# Side-chain requirements for a minibinder against a bacterial PIN domain

This site on a bacterial PIN domain-containing protein poses a mixed chemical problem. Its helices present leucine and alanine side chains among arginines, acidic residues and threonines. A binder has to cover the nonpolar surface while leaving the charged and polar groups a partner or access to water.

Target sequence: MPSIFMDRVVIDANIFVPARMNARGAPRAVLRLALERQIVPVFGNALLREYEDVLSRDRLFASAPATRGDIDTLLDALLSVSEWRSIYYLWRPNLPDEGDNHLIELAVAANAEAIITANTKDFARADLVFEGLNVVTAGGYLETRSQS

Starting design, a 70-residue helical minibinder: SPDPYDRAWDLVIAFSALVKEHPDNEPLRRSSDAFLAVLRRIAKVTREELARIVTALEADFERLKAAAAQ

Folding the sequences together gives this model.
């Protein structure tokens, strides 16, 4: 009897912009799974700030002006299906000096199955190896999920 | 038929583009705002409810787009 298991995933902000711009791409498919509540995105303060920073840059929304209301609404929809984690690890004096440490810290705190990011190379330089945590592209995540 | 969540996502993008094209069109803005209000509460909307809402709003979108083109 197969067990239907909802993955907890950390979705990097660099997935959200291409998901909005390309309906047929793997980033959109990942966010659709989240909105369908087939996977559980995890957020914390640092990741949300990264989303807000990335989404506040006008040039990321093509040559025509995009409304902030529409983008904020799509983010709010994603947050509404997400789990939240507060990160209070004072025994980790490594402040988030490198842009991607927050994703790893959040994934560990949530026992997430994956970090989904457009730039897996930034994580290949990390020393940290966690059992059961994968750092994958959106396409890589979908491929792995279909094989389960 | 396509999944209602994917249809909803596409419809948000379509409404956004049309509202930007016609910023003074009140009926268009009201329909877009009603749809966005649903999406902000998507966790409380069932798959079946979303499918009905998206179907109705797709029809509204096409009517409003045609009206705005005149």
């Amino acid at each position: 009897m197969p067990s239907i298991f909802m993955d907890r995933v950390v979705i990097d902000a660099n997935i959200f912009v291409p998901a909005r711009m390309n309906a047929r791409g793997a980033p959109r498919a990942v966010l659709r799974l989240a909105l369908e509540r087939q996977i559980v995105p995890v957020f914390g303060n640092a990741l949300l700030r990264e989303y807000e920073d990335v989404l506040s840059r006008d040039r990321l929304f093509a040559s025509a002006p995009a409304t902030r209301g529409d983008i904020d609404t799509l983010l709010d929809a994603l947050l509404s299906v997400s789990e939240w984690r507060s990160i209070y690890y004072l025994w980790r004096p490594n402040l988030p000096d490198e842009g991607d440490n927050h994703l790893i810290e959040l994934a560990v705190a949530a026992n997430a199955e994956a970090i989904i990011t457009a730039n897996t190379k930034d994580f290949a330089r990390a020393d940290l190896v966690f059992e059961g945590l994968n750092v994958v592209t959106a396409g890589g995540y979908l491929e792995t999920r279909s094989q389960s | 038929s396509p999944d209602p969540y994917d249809r909803a996502w596409d419809l948000v993008i379509a409404f956004s583009a049309l509202v930007k094209e016609h910023p003074d069109n009140e009926p268009l803005r009201r329909s877009s705002d009603a749809f966005l209000a649903v999406l902000r509460r998507i966790a409380k909307v069932t798959r079946e409810e979303l499918a009905r809402i998206v179907t109705a709003l797709e029809a509204d979108f096409e009517r409003l787009k045609a009206a705005a083109a005149q």

Each design makes one edit to the template, meaning the best binder so far, and is compared with it. All structures and binding effects here are computed, and only experiments could confirm them.

## 1. Asp6 to Trp

Changing Asp6 to Trp is expected to hurt. In the binder's first helix, Asp6 forms salt bridges with target Arg28 and Arg32. The new design cannot be placed reliably on the target, plausibly because a bulky neutral ring cannot replace that charge pairing.

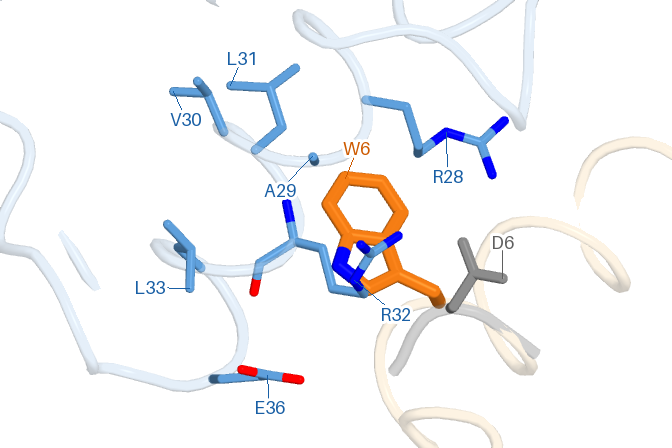
Asp6 to Trp overlaid on the template's pose near target Arg28, Arg32 and Glu36, with the old side chain gray, the new one orange and target residues blue. Here and below, any dashes link polar atoms that lie close in one sampled model; a bond that most other predictions lack is treated as absent in the text.

## 2. Leu39 to Lys

Predicted binding is weaker with Leu39 to Lys. The leucine, in the second helix, only grazes target Thr73 and Ala77, yet the binding geometry becomes uncertain without it. A charge may be poorly accommodated here, or the leucine may support the binder's own packing.

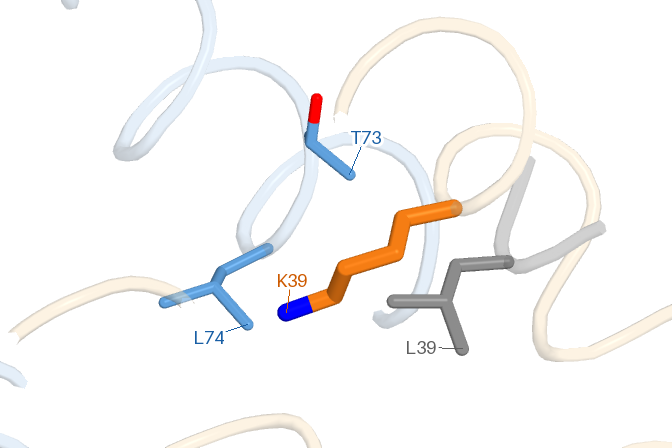
Leu39 to Lys beside target Thr73 and Leu74.

## 3. Asp10 to Trp

The calculation disfavors Asp10 to Trp. One helical turn from Asp6, this aspartate also pairs with target Arg28. No dependable pose emerges for the tryptophan design, and either the lost charge or the added bulk could be responsible.

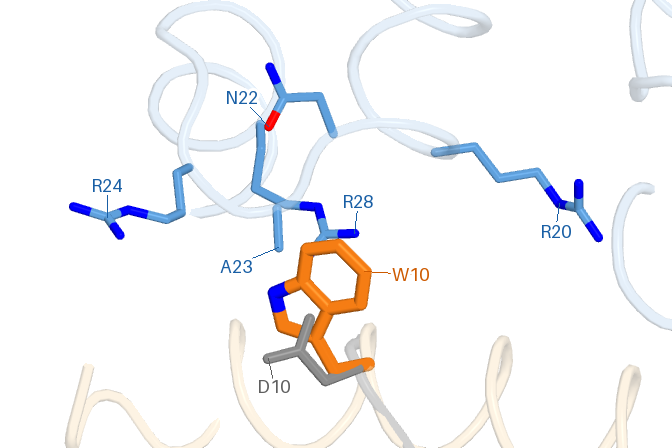
Asp10 to Trp overlaid on the template's pose near target Arg20, Ala23 and Arg28.

## 4. Ala43 to Lys

Ala43 to Lys leaves predicted binding about the same, so the template stays. This loop residue keeps its backbone hydrogen bond to target Arg37 but stops touching target Ser80. Binder Val45 loses its own bond to Arg37, while binder Ile13 meets target Pro65 and binder Lys20 bonds to the backbone of target Ala64. These shifts may offset each other.

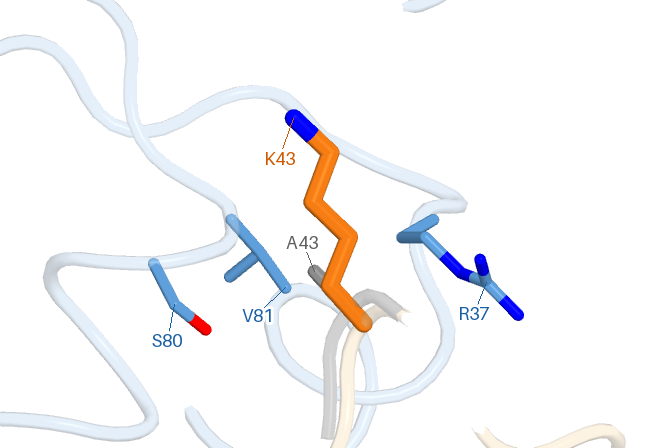
Ala43 to Lys with target Arg37, Ser80 and Val81.

## 5. Ser16 to Val

Ser16 to Val weakens predicted binding. The serine, in the first helix, rests against target Asp70 and hydrogen-bonds to it, whereas the valine design has no well-defined placement. Valine both removes a hydroxyl and adds a branch, and this comparison alone cannot separate the two effects.

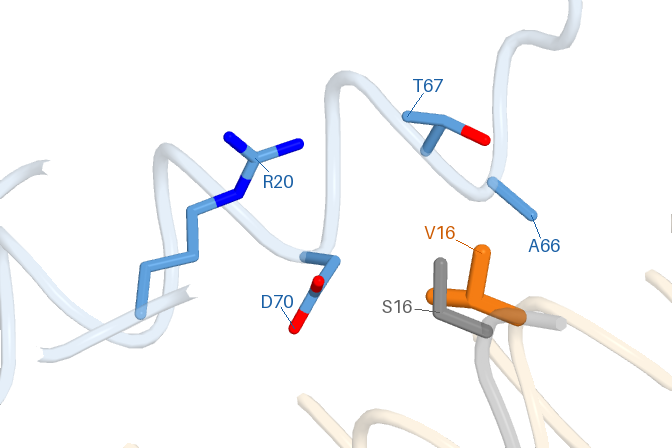
Ser16 to Val near target Arg20, Thr67 and Asp70.

## 6. Leu39 to Glu

Leu39 to Glu is expected to hurt. The leucine's slight contact with target Thr73 and Ala77 gives way to an uncertain complex. Since both signs of charge are disfavored, the position probably needs nonpolar character more than its sparse target contacts suggest.

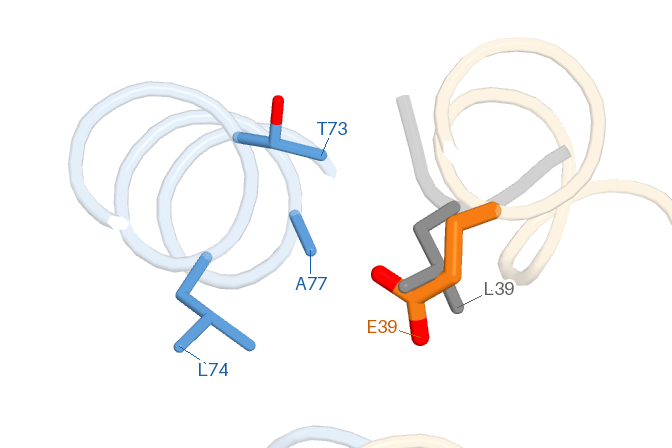
Leu39 to Glu overlaid on the template's pose beside target Thr73, Leu74 and Ala77.

## 7. Ala43 to Glu

With Ala43 to Glu, predicted binding is weaker. Alanine touches target Ser80 and bonds through its backbone to target Arg37. An acid might seem a good match for that arginine, but the design has no trustworthy pose. Lysine is tolerated here, which points toward the negative charge rather than length, although the contacts do not show why.

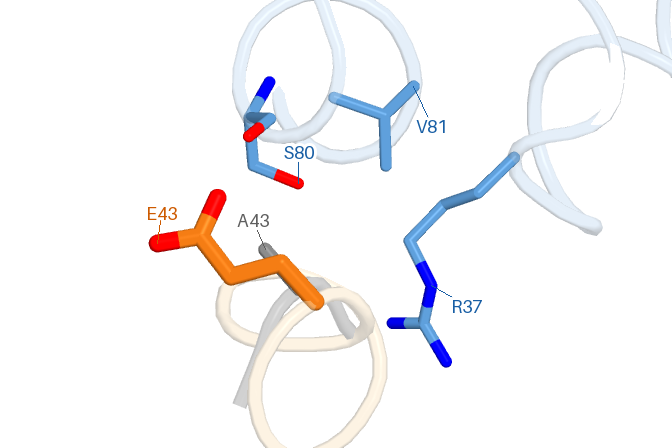
Ala43 to Glu with target Arg37, Ser80 and Val81.

## 8. Arg40 to Glu

Arg40 to Glu is disfavored by the calculation. The arginine reaches from the second helix to hydrogen-bond with target Thr73, and reversing its charge leaves the binder's position unresolved. That target helix also carries Asp70 and Asp76, so repulsion is a reasonable explanation.

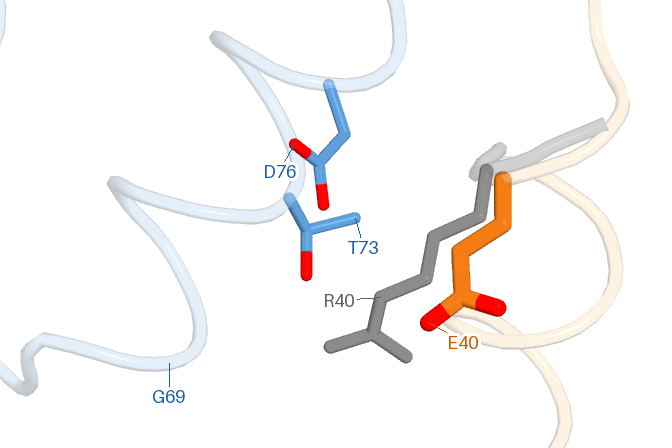
Arg40 to Glu overlaid on the template's pose near target Gly69, Thr73 and Asp76.

## 9. Trp9 to Met

Predicted binding is stronger with Trp9 to Met, and this design becomes the template. From the first helix, tryptophan contacts target Ala19, Arg20, Arg28, Leu31, Leu35 and Leu74. Methionine gives up the first two, keeps the rest and adds target Arg32. Elsewhere, binder Lys20 loses contact with target Thr67. A flexible nonpolar chain may fit among the three leucines more comfortably than a broad, rigid ring.

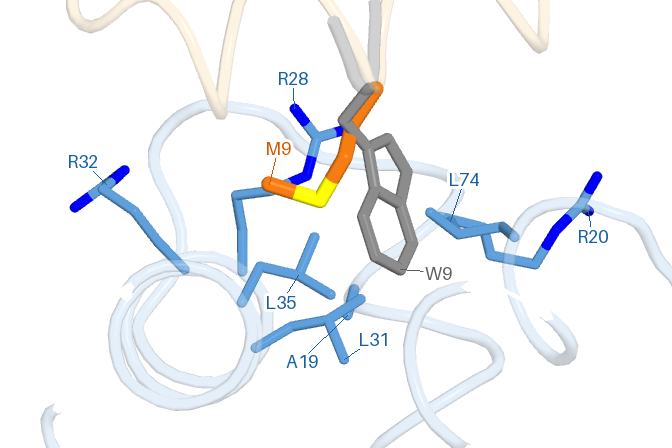
Trp9 to Met among target Arg28, Leu31, Arg32, Leu35 and Leu74.

## 10. Ala43 to Gly

Ala43 to Gly is neutral in the calculation and is not carried forward. The hydrogen bond to target Arg37 survives, as befits an interaction made by the backbone. The alanine methyl group appears to contribute little.

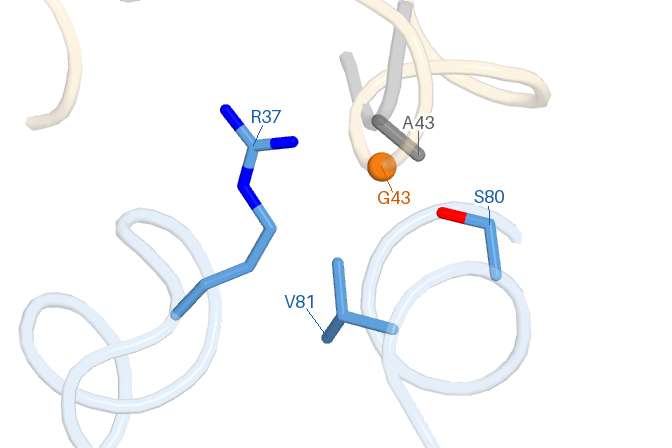
Ala43 to Gly with target Arg37, Ser80 and Val81.

## 11. Ile42 to Thr

Ile42 to Thr is expected to hurt greatly. This loop isoleucine lies against target Ala77, and the threonine design yields no reliable complex. Threonine keeps the branched shape but is smaller and polar, suggesting that nonpolar bulk matters here, for covering the target or for holding the loop in shape.

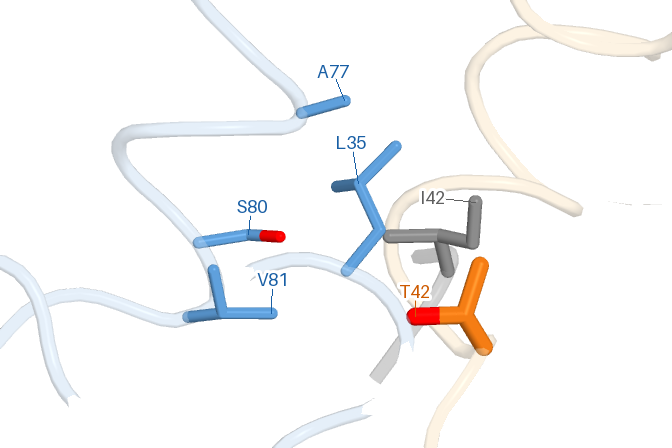
Ile42 to Thr near target Leu35, Ala77, Ser80 and Val81.

## 12. Asp6 to Leu

The calculation disfavors Asp6 to Leu. Leucine still lies against target Arg32 and makes a backbone hydrogen bond with target Arg28, but both salt bridges disappear. Binder Tyr5, Val12 and Ile13 gain contacts with target Arg32, Asp70 and Pro65, respectively, while Met9 leaves target Leu35 and Ile13 leaves target Arg20. Together with the tryptophan result, this suggests that nonpolar packing does not substitute for the acid.

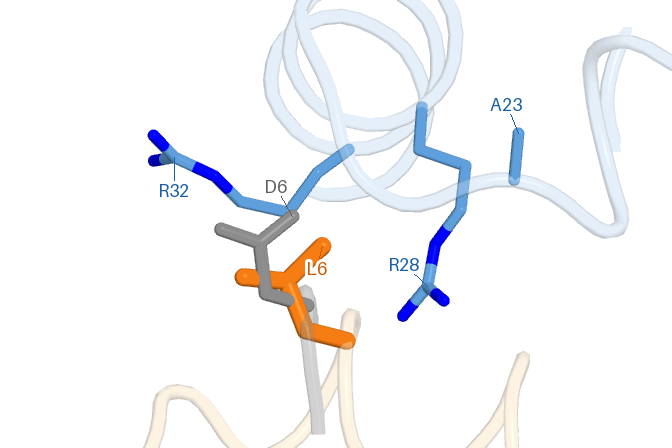
Asp6 to Leu beside target Ala23, Arg28 and Arg32.

## 13. Met9 to Arg

Predicted binding is far weaker with Met9 to Arg. Methionine sits among target Leu31, Leu35 and Leu74, flanked by target Arg28 and Arg32. The arginine design cannot be positioned with confidence. It would probably have to bury a positive charge among leucines and close to other positive charges.

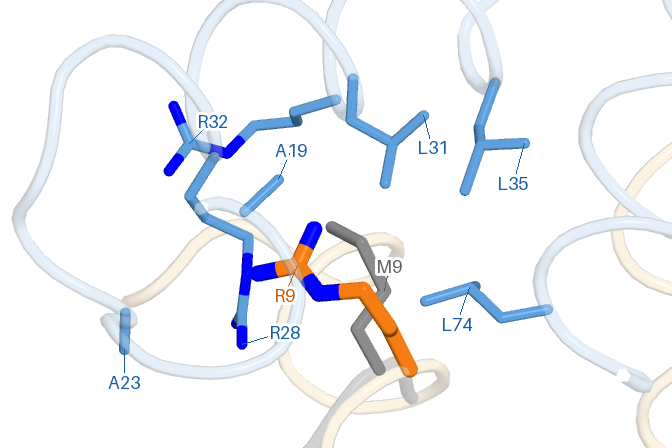
Met9 to Arg overlaid on the template's pose among target Arg28, Leu31, Arg32, Leu35 and Leu74.

## 14. Asp3 to Asn

Asp3 to Asn is expected to help, and it joins Met9 in the template. In the loop before the first helix, aspartate forms a salt bridge with target Arg32 but sits near the like charge of target Glu36. Asparagine stays against Arg32 and hydrogen-bonds to Glu36, so relieving the repulsion seems worth the lost bridge. Binder Val12 also gains contact with target Asp70, and Ala43 trades its bond to target Arg37 for contact with target Ser80.

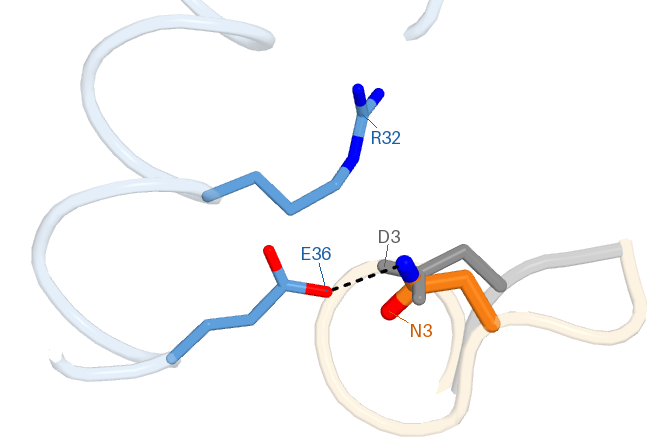
Asp3 to Asn with target Arg32 and Glu36.

## 15. Asp33 to Lys

Asp33 to Lys is strongly disfavored by the calculation. Neither residue makes a persistent target contact from this position in the second helix, so the contacts do not explain the result. An effect on the binder's fold or overall charge is possible.

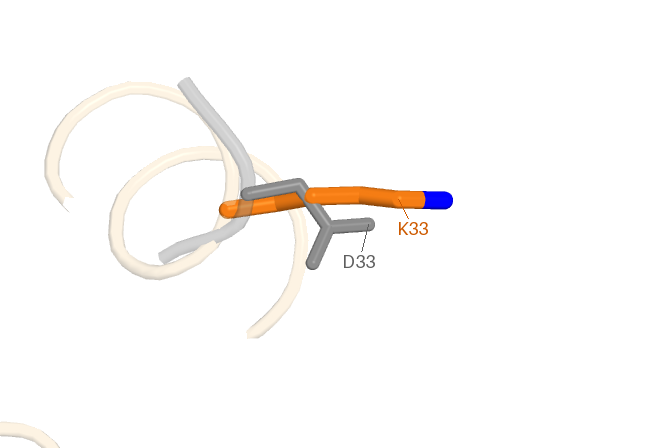
Asp33 to Lys, with no target residue close enough to be drawn.

## 16. Leu36 to Ser

With Leu36 to Ser, predicted binding is much stronger, and the edit enters the template. Both side chains touch target Thr73 from the second helix, but contacts along the first helix shift. Binder Val12 moves from target Asp70 to Thr73, Ile13 picks up target Asp70, and Met9 renews its contact with target Leu74. Binder Asp6 loses its salt bridge to target Arg28. The smaller residue may let the neighboring helix settle better against the target.

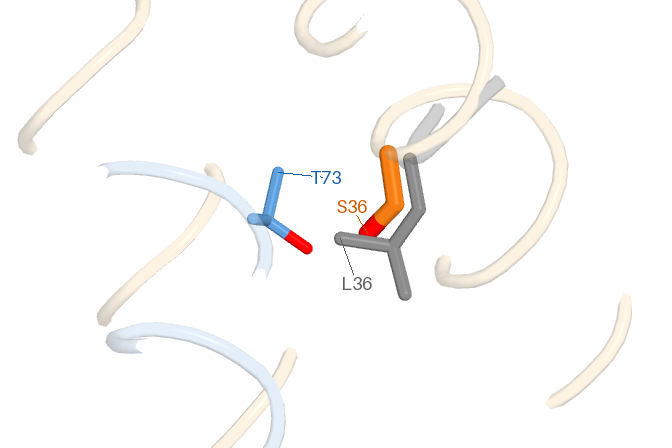
Leu36 to Ser beside target Thr73.

## 17. Ser16 to Ala

Ser16 to Ala makes no appreciable difference to predicted binding, and serine stays. Alanine keeps the contacts with target Thr67 and Asp70 but loses the hydrogen bonds to both, while binder Ser36 gains one to target Thr73. The hydroxyl thus appears dispensable. Valine's penalty may come from its branched bulk, though that edit is made on a different template.

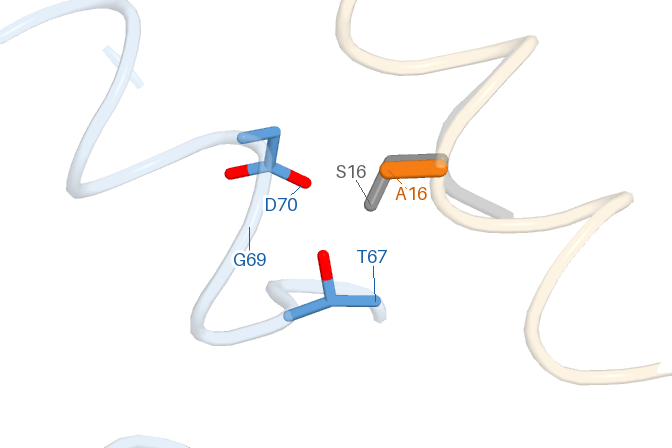
Ser16 to Ala near target Thr67, Gly69 and Asp70.

## 18. Lys20 to Tyr

Predicted binding is essentially unchanged by Lys20 to Tyr, and the template keeps lysine. Either side chain reaches from the first helix to rest on target Thr67. This contact seems to need neither a charge nor a ring in particular.

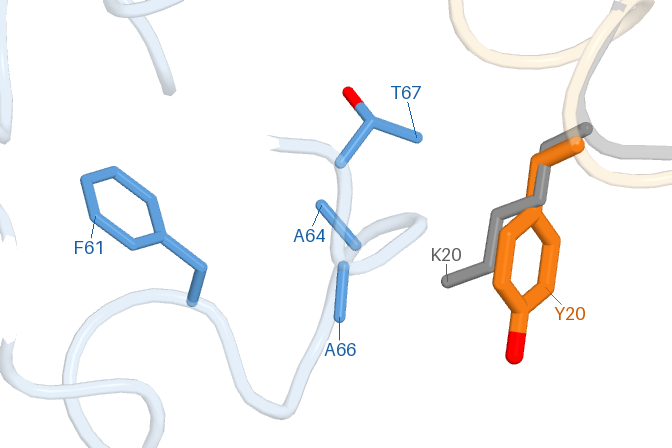
Lys20 to Tyr near target Phe61, Ala64, Ala66 and Thr67.

## The resulting design and what the target wants

Design 16 is the best of the series. It combines Trp9 to Met, Asp3 to Asn and Leu36 to Ser, has a confidently modelled interface, and is predicted to bind far better than the starting design.

Final sequence: SPNPYDRAMDLVIAFSALVKEHPDNEPLRRSSDAFSAVLRRIAKVTREELARIVTALEADFERLKAAAAQ

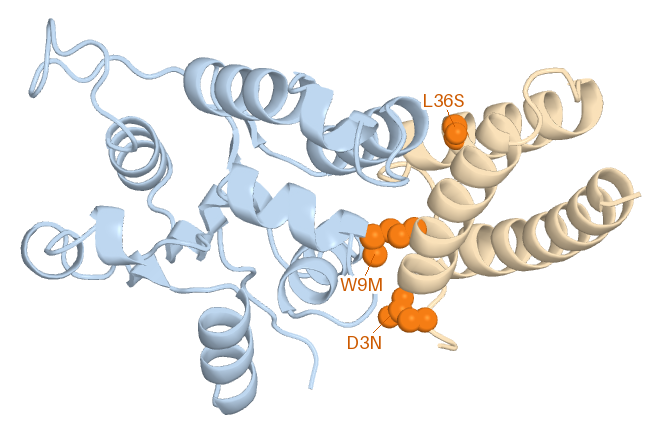
The whole final complex, with the target pale blue, the binder pale orange and the side chains that differ from the start as orange spheres.

The predictions favor a nonpolar center built around a flexible methionine at binder position 9, against target Leu31, Leu35 and Leu74. Binder Tyr5, Val12 and Ile13 extend this surface, although their alternatives are untested. Binder Ile42, which covers target Leu35 and Ala77, and Leu39 are also best kept nonpolar.

Around that center, the calculation favors matching the local charge: acids at binder positions 6 and 10 for target Arg32 and Arg28, a neutral amide at position 3 beside target Glu36, and arginine over glutamate at position 40 near target Asp76. Small side chains suit binder positions 16 and 36. Position 20 accepts lysine or tyrosine, and position 43, which bonds through its backbone, accepts alanine, glycine or lysine.

The largest predicted penalties come from arginine at binder position 9, threonine at 42 and lysine at 33, even though the last has no steady target contact. The predictions also argue against large nonpolar replacements for the acids at 6 and 10, valine at 16, either charge at 39, and glutamate at 40 or 43.